# Mutating a nanobody against an Enterococcus faecalis DUF5082 protein

Target, a DUF5082 family protein from Enterococcus faecalis (possibly a single domain): MDQKIRELEKAIRELSREILSIHQLKSTVSSQLKSISGSNFKGTRRNKYNEKVRKVDSDLSKYATKNQENLQTFQRKLSNLQEEAQREAMTISSLNSQISALLSIAMSLDS

Starting nanobody (VHH): EVQLVESGGGLVQTGGSLRLSCTASGSISGFFEMGWYRQVPGTQYELVAGITWNNFAFYEDSVKGRFTISRDNAKNTLYLQMNSLKPEDTGMYYCAGILADDDDLSWGQGTQVTVSS

Here is the predicted structure of the unmutated complex.
């Protein structure tokens, strides 16, 4: 259980880093789009370039959304694993109490 | 538009400590994720540390164990505690954040950190 929790926490950290990296790339692409908009560009080649930049920006947005959804899913899975681990800890505590009671009884019977 | 303003930079000797602050004009609880970036002159921006909306923190390997990211929603502030500073930590430090369903990363204007030998 603790191993699964540690592995999932590691995955969440890596995904969180990826999301920030994607948005850093989007900042770069957005700066390119603003630069294009701020100049008097004409011609078919310039229009094809602008379309490619907009497609990259759109693809980054979709990838960012997908990764944010995945992070939320991983966070829910972590919460479920932590609840399961807590239930297991309570079971072990109950068993330890029963073992202690049985040992007490056994000791008094030997006496 | 939410504005981010960094403070707390300065000149410090190797081994010293600094605490950077980033205050938002809006609520920082609305950010899906926030982070600190740094830029050493002549290089690309480097993500140093990040924190999720539910306080799950992560760090670049070069700062792990020395830096701590945190946020205080009541004070509307993101922090970066920097300990055991090295000359290679010198750079301009930027606070950044992602609002839910926002295509743009919000950036501050930066605060200078200089670590001398």
């Amino acid at each position: 259980m603790d191993q699964k929790i540690r592995e999932l926490e590691k995955a969440i950290r890596e995904l969180s880093r990826e999301i920030l990296s994607i948005h850093q790339l989007k900042s770069t692409v957005s700066s390119q789009l603003k630069s294009i908009s701020g100049s008097n560009f004409k011609g078919t080649r310039r229009n094809k370039y602008n379309e490619k930049v907009r497609k990259v920006d759109s693809d980054l947005s979709k990838y960012a959304t997908k990764n944010q959804e995945n992070l939320q899913t991983f966070q829910r899975k972590l919460s479920n694993l932590q609840e399961e681990a807590q239930r297991e800890a309570m079971t072990i505590s109950s068993l330890n109490s029963q073992i202690s009671a049985l040992l007490s009884i056994a000791m008094s019977l030997d006496s | 538009e939410v504005q981010l303003v960094e403070s707390g930079g300065g000149l410090v000797q190797t081994g010293g400590s600094l605490r950077l602050s980033c205050t938002a004009s809006g609520s920082i609880s609305g950010f899906f994720e926030m982070g600190w970036y740094r830029q050493v002159p002549g290089t690309q921006y480097e993500l140093v540390a990040g924190i999720t909306w539910n306080n799950f923190a992560f760090y670049e390997d070069s700062v792990k164990g020395r830096f701590t990211i945190s946020r205080d929603n009541a004070k509307n502030t993101l922090y970066l505690q920097m300990n055991s500073l090295k000359p290679e930590d010198t750079g301009m430090y930027y606070c950044a954040g992602i609002l839910a369903d926002d295509d743009d990363l919000s950036w501050g204007q930066g605060t200078q950190v200089t670590v001398s030998s």

The site was a helical surface, with target residues E9 to S27 forming one stretch and D57 to S79 the other. All mutations were in the nanobody, numbered sequentially rather than by an antibody scheme. Every structure and outcome here came from computational prediction, not measurement.

## Trial 1

F32I, W53F, F58L and D103E changed the starting design in all three CDRs. F32 and W53 had rested around target L71 and Q72, F58 had covered target R13, S16, R17 and L20, and D103 had formed a salt bridge with target K26.

Predicted affinity fell, and the starting design stayed. The variant could not be placed reliably, so no single mutation could be blamed.

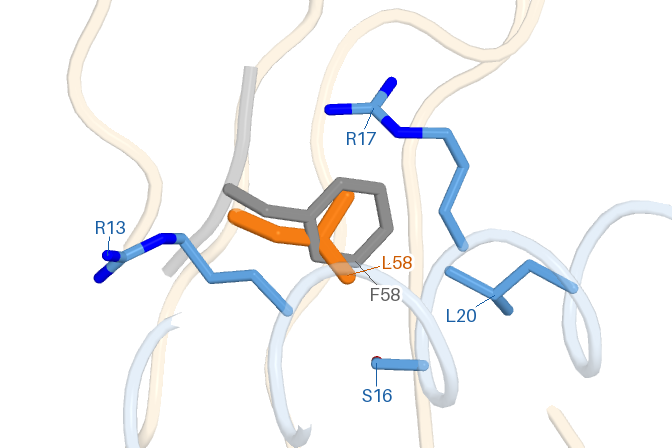
F58L beside target R13, S16, R17 and L20, with the old side chain gray, the new one orange and the target blue. The close-ups each come from a single predicted structure, whose polar contacts are dashed; the text goes by what most predictions agree on, which may be fewer bonds.

## Trial 2

F56I and F58H altered CDR2, alongside L99K in CDR3. F56 had packed against target E9, I12, R13 and L78, F58 lay along target R13 to L20, and L99 had no lasting partner.

Predicted affinity rose, making this the best design so far. I56 kept the old contacts except L78, and K99 remained unengaged. H58 gave up L20 but hydrogen-bonded to target S16 and the R17 backbone. A ring with polar nitrogens plausibly suited this polar patch, though its contribution was not isolated.

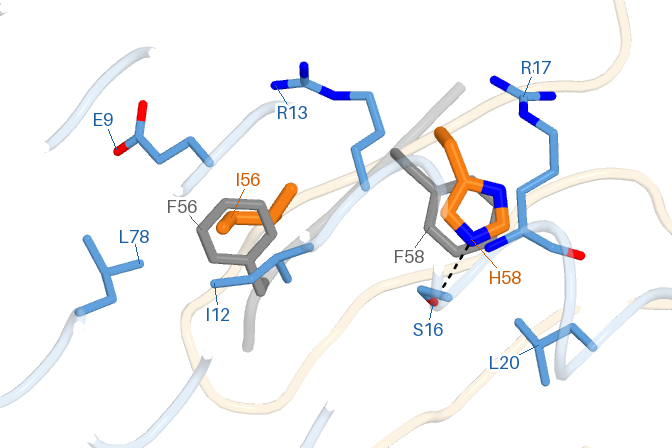
F58H and F56I with target E9, I12, R13, S16, R17, L20 and L78.

## Trial 3

Next came F32L, A57I, Y59F and L105I. F32 had touched target Q72 and L105 target H23, while the backbones of A57 and Y59 hydrogen-bonded to target R13 and R17, respectively.

Predicted affinity dropped sharply, and no trustworthy pose emerged. Branching at position 57 might have disturbed the backbone's fit against the helix, but that was only a guess.

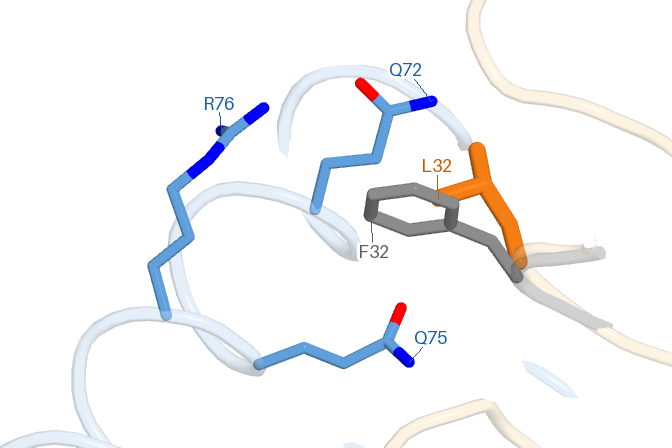
F32L overlaid on the earlier pose, near target Q72, Q75 and R76.

## Trial 4

G50S, I56F and Y59F all lay in CDR2. G50 had grazed target L20, I56 had packed against target E9, I12 and R13, and Y59 had its backbone bond to target R17.

The result was a large fall in predicted affinity, with the binding position unresolved. Even serine may crowd a space left by glycine, although Y59F, shared with trial 3, was also a suspect.

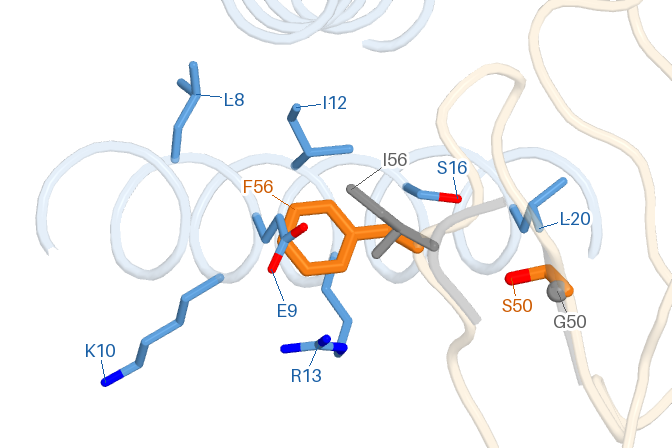
I56F and G50S overlaid on the earlier pose, near target E9, I12, R13, S16 and L20.

## Trial 5

This trial combined E33K, I56D, D102Y and L105A. E33 had lain against target S16, I19 and L71, I56 against target E9, I12 and R13, and L105 against target H23. D102 only brushed target Q68.

Predicted affinity fell steeply, leaving no dependable pose. Aspartate near target E9 could have been repelled, and alanine at 105 offered little packing surface.

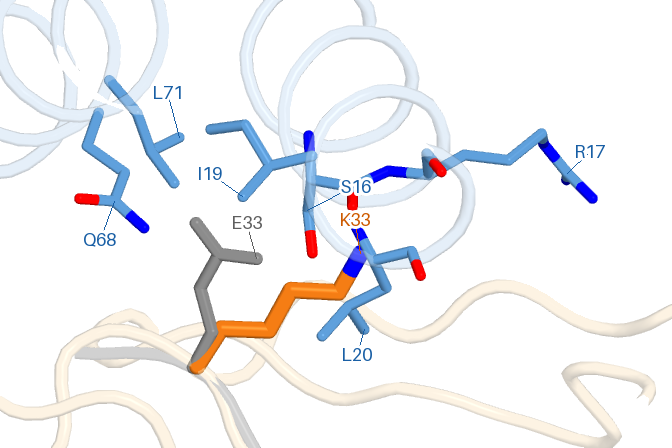
E33K overlaid on the earlier pose, near target S16, I19, L20 and L71.

## Trial 6

T52A, I56Y and D104E were tried together. T52 and I56 had both leaned on target I12, and D104 had skimmed target H23 and K26.

The variant lost much of its predicted affinity and could not be positioned with confidence. Trimming one neighbor of I12 while enlarging another may have spoiled the fit.

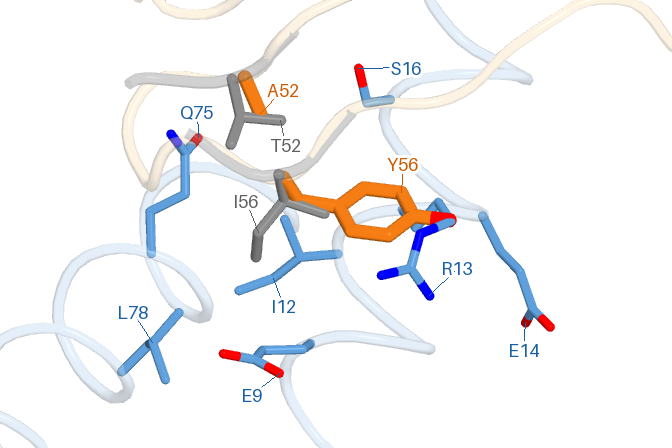
I56Y and T52A overlaid on the earlier pose, near target E9, I12, R13 and Q75.

## Trial 7

F32S, I98Q and D102N replaced residues that had contacted target Q72, H23 and, faintly, Q68, respectively.

Predicted affinity was far lower, so the trial 2 design remained the best so far. The pose was too uncertain to interpret, but making two hydrophobic contact residues polar was a plausible cost.

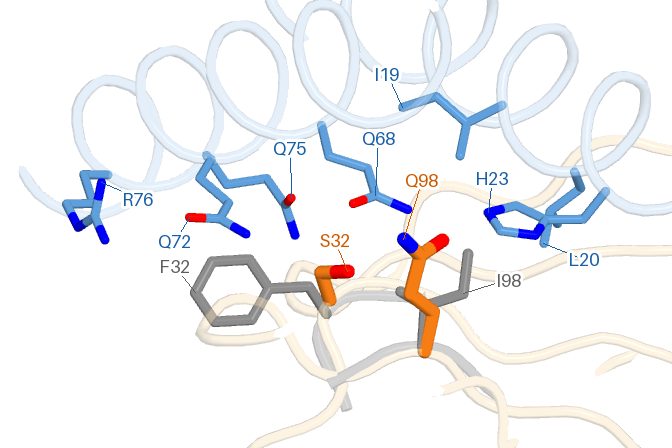
I98Q and F32S overlaid on the earlier pose, near target I19, H23, Q68 and Q72.

## Trial 8

The mutations were H58Q, I98Y and D103S. H58 had hydrogen-bonded to target S16 and R17, I98 had packed against target H23, and D103 had only grazed the target.

Predicted affinity held about level, and the set was not kept. Q58 lost S16 but hydrogen-bonded to target R17, Y98 added target I19 and Q68, and S103 stayed marginal. Either these positions were tolerant or gains offset losses.

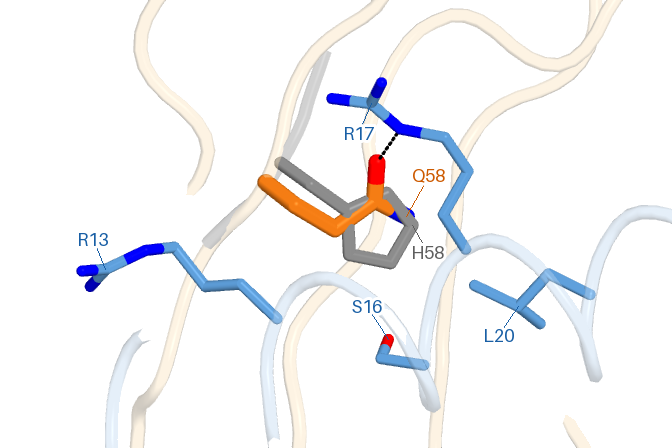
H58Q with target R13, S16, R17 and L20.

## Trial 9

F32I, E33L, N54R and I98V came next. F32 had touched target Q72, E33 target S16, I19 and L71, and I98 target H23. N54 had hydrogen-bonded to target Q75 and packed against L78.

A steep fall in predicted affinity followed, without a credible pose. Arginine may have been too long or too charged for the spot beside L78.

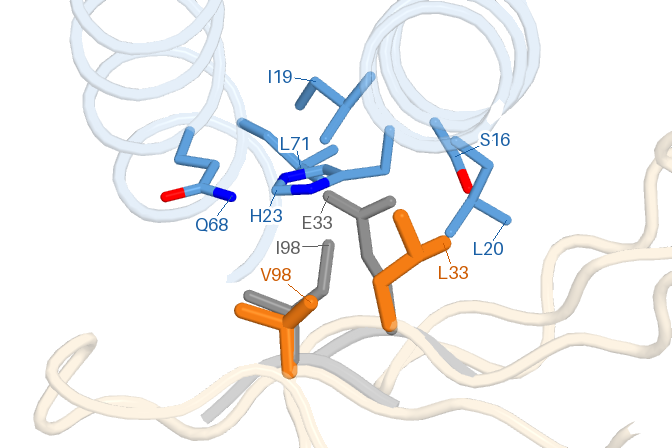
E33L and I98V overlaid on the earlier pose, near target S16, I19, L20, H23 and L71.

## Trial 10

F32I was combined with N54L and L105M. As before, F32 had contacted target Q72, N54 target Q75 and L78, and L105 target H23.

Predicted affinity rose greatly, and this became the best design so far. I32 spread across target Q68, L71 and Q72, L54 covered target Q75, L78 and S79, and flexible M105 reached target L20 as well as H23. The backbones of I32, W53 and L54 and the nearby T52 all hydrogen-bonded to target Q75. Aliphatic packing around that glutamine probably helped seat the loops. F32I had also appeared in trials 1 and 9, so its company evidently mattered.

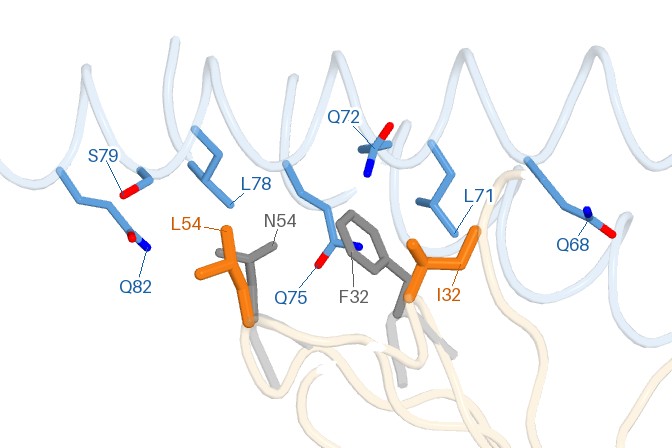
N54L and F32I with target Q68, L71, Q72, Q75, L78 and S79.

## Trial 11

This set comprised G35L, L54I, D103E and M105F. G35 and D103 had made only glancing contacts, L54 had covered target Q75, L78 and S79, and M105 had spanned target L20 and H23.

Predicted affinity fell heavily. The nanobody shifted, I54 retained only target S79, F105 only target H23, and E33 lost its packing on target S16, I19 and L20. Added bulk at 35 or 105 may have pushed the surfaces apart.

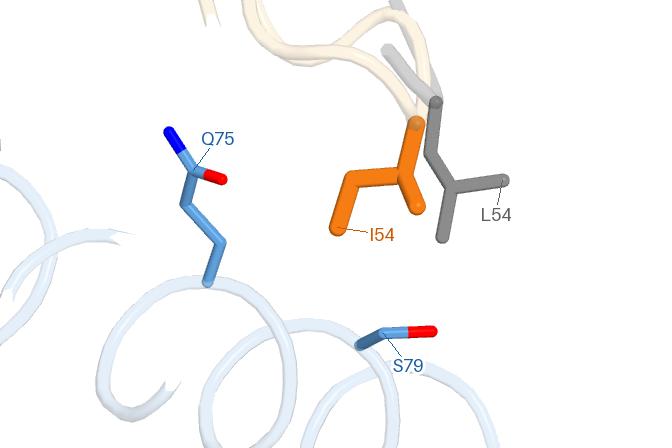
L54I near target Q75 and S79, with the old binder overlaid on the new pose.

## Trial 12

I32N, T52Q and L54Q introduced amide side chains. The original residues had each hydrogen-bonded to target Q75, with I32 also packing on target L71, T52 on I12 and L54 on L78.

Predicted affinity went down a long way. N32 lost steady contact, Q52 preserved threonine's contacts, and Q54 hydrogen-bonded to target Q75 and S79 but left L78. Those bonds apparently could not repay the lost hydrophobic packing.

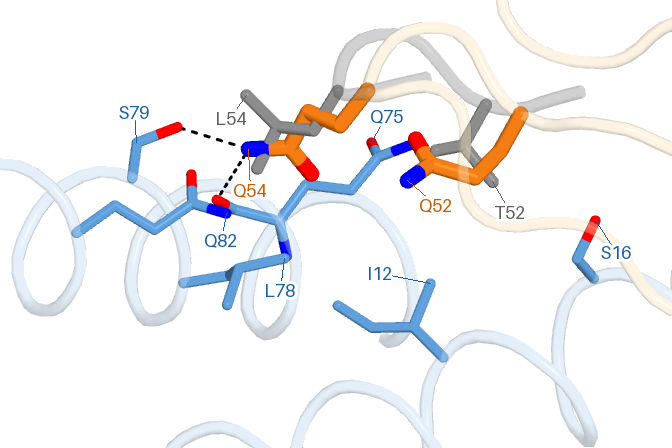
L54Q and T52Q with target I12, Q75, L78 and S79.

## Trial 13

T52P accompanied D103G, D104A and M105F. T52 had hydrogen-bonded to target Q75, D103 had been peripheral, D104 had formed a salt bridge with target K26, and M105 had packed on target L20 and H23.

Predicted affinity sank sharply, and the pose was undetermined. Proline lacks threonine's hydroxyl and alanine cannot pair with lysine, so either change could have contributed.

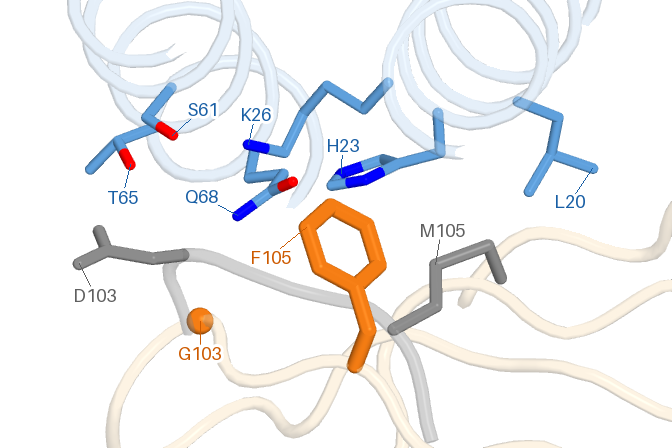
M105F and D103G overlaid on the earlier pose, near target L20, H23, K26, S61 and T65.

## Trial 14

E33L, W53S, I98V and A100L were made on the trial 10 design. E33 had hydrogen-bonded to target S16 while lying against I19, L20 and L71. W53 had contacted target Q75, I98 target Q68, and A100 target Q68 and Q72.

Predicted affinity rose, and all four were carried forward. L33 packed on target S16, I19 and L20, probably suiting that largely nonpolar patch better than a charged glutamate. S53 hydrogen-bonded to target Q75, V98 kept Q68, and L100 extended its packing to Q68 and E69. The gain came despite lost backbone bonds to Q75 and nanobody D101 approaching the like-charged target E69. With F32I, E33L and I98V now all retained, N54R looked the likeliest liability in trial 9.

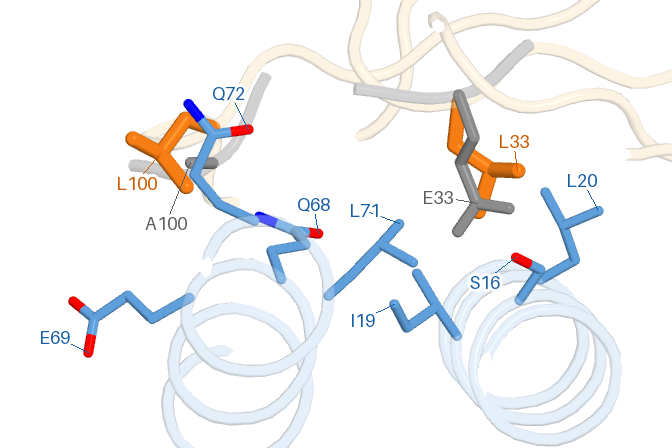
E33L and A100L with target S16, I19, L20, Q68, E69, L71 and Q72.

## Trial 15

I56F, Y59Q and V98F followed. I56 had packed on target I12 and R13, Y59 had brushed target R17, and V98 had touched target Q68.

There was a large drop in predicted affinity. F56 added target E9 and L78 and F98 added target H23, but Q59 made no lasting contact, I32 left target L71, and S53 lost its bond to target Q75. The rings may have gained their contacts at their neighbors' expense.

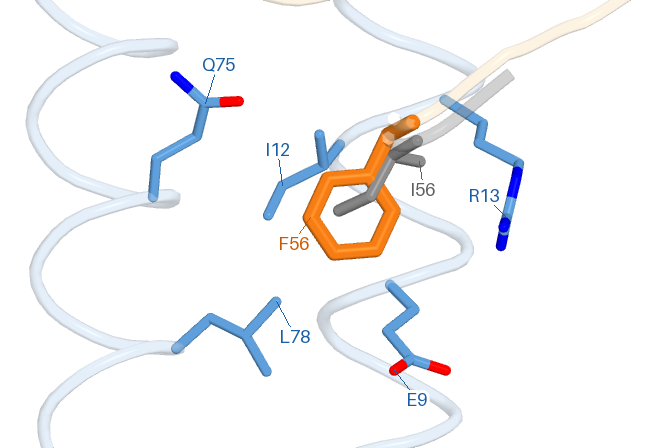
I56F with target E9, I12, R13, Q75 and L78.

## Trial 16

I32V, L54I and L100E changed residues that had packed on target L71, Q75 and the Q68, E69 and Q72 patch, respectively.

Predicted affinity fell substantially. The pose moved, and although I54 still met target Q75, V32 and E100 barely reached the target. Valine was probably too short, and glutamate may have been repelled by target E69.

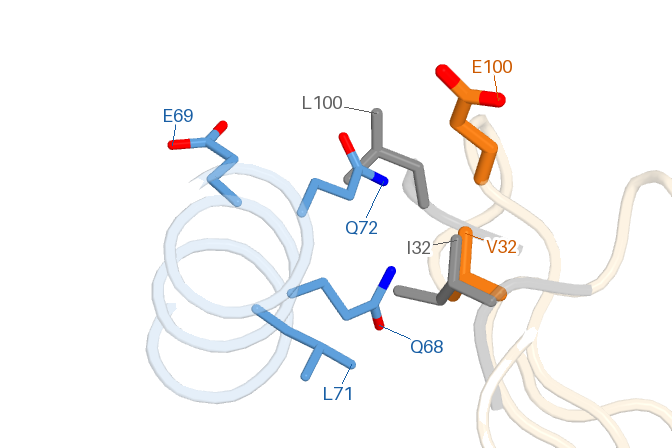
L100E and I32V with target Q68, E69, L71 and Q72.

## The resulting design

The trial 14 design was the best overall, with predicted affinity far above the start and a moderately confident interface. It carried F32I, E33L, W53S, N54L, F56I, F58H, I98V, L99K, A100L and L105M.

Final sequence: EVQLVESGGGLVQTGGSLRLSCTASGSISGFILMGWYRQVPGTQYELVAGITSLNIAHYEDSVKGRFTISRDNAKNTLYLQMNSLKPEDTGMYYCAGVKLDDDDMSWGQGTQVTVSS

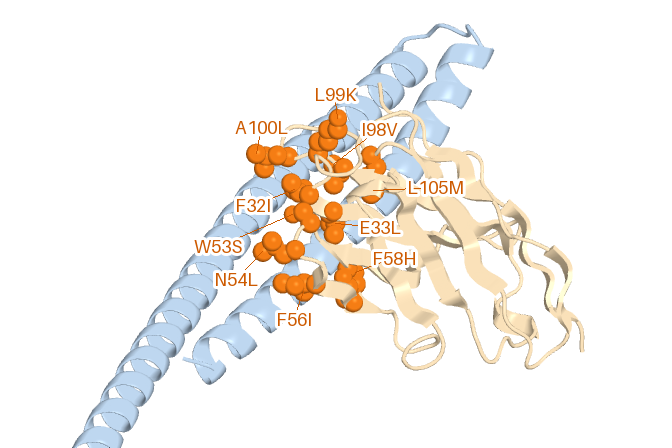
The final complex, with the target pale blue, the nanobody pale orange and side chains that differ from the start as orange spheres.

## What the predictions favor

The predictions favored medium-sized hydrophobic side chains on both helical stretches. Nanobody L33 and M105, with framework Y37 and L47, gathered around target L20. I32 met target L71, L54 met Q75, I56 met I12 and R13, and L100 lay over Q68, E69 and Q72.

Polar groups suited specific partners: small hydroxyl residues at 52 and 53 for target Q75, histidine or perhaps glutamine at 58 along target R13 to R17, and aspartate at 104 for target K26. CDR3 backbone bonds to target Q68 completed the interface.

The predictions argued against polar or shorter replacements for I32, aromatics at 56, phenylalanine at 105, isoleucine or arginine at 54, negative charge at 100, and enlarging G35 or G50. Since mutations always came in groups, these preferences apply most firmly to the combinations tried.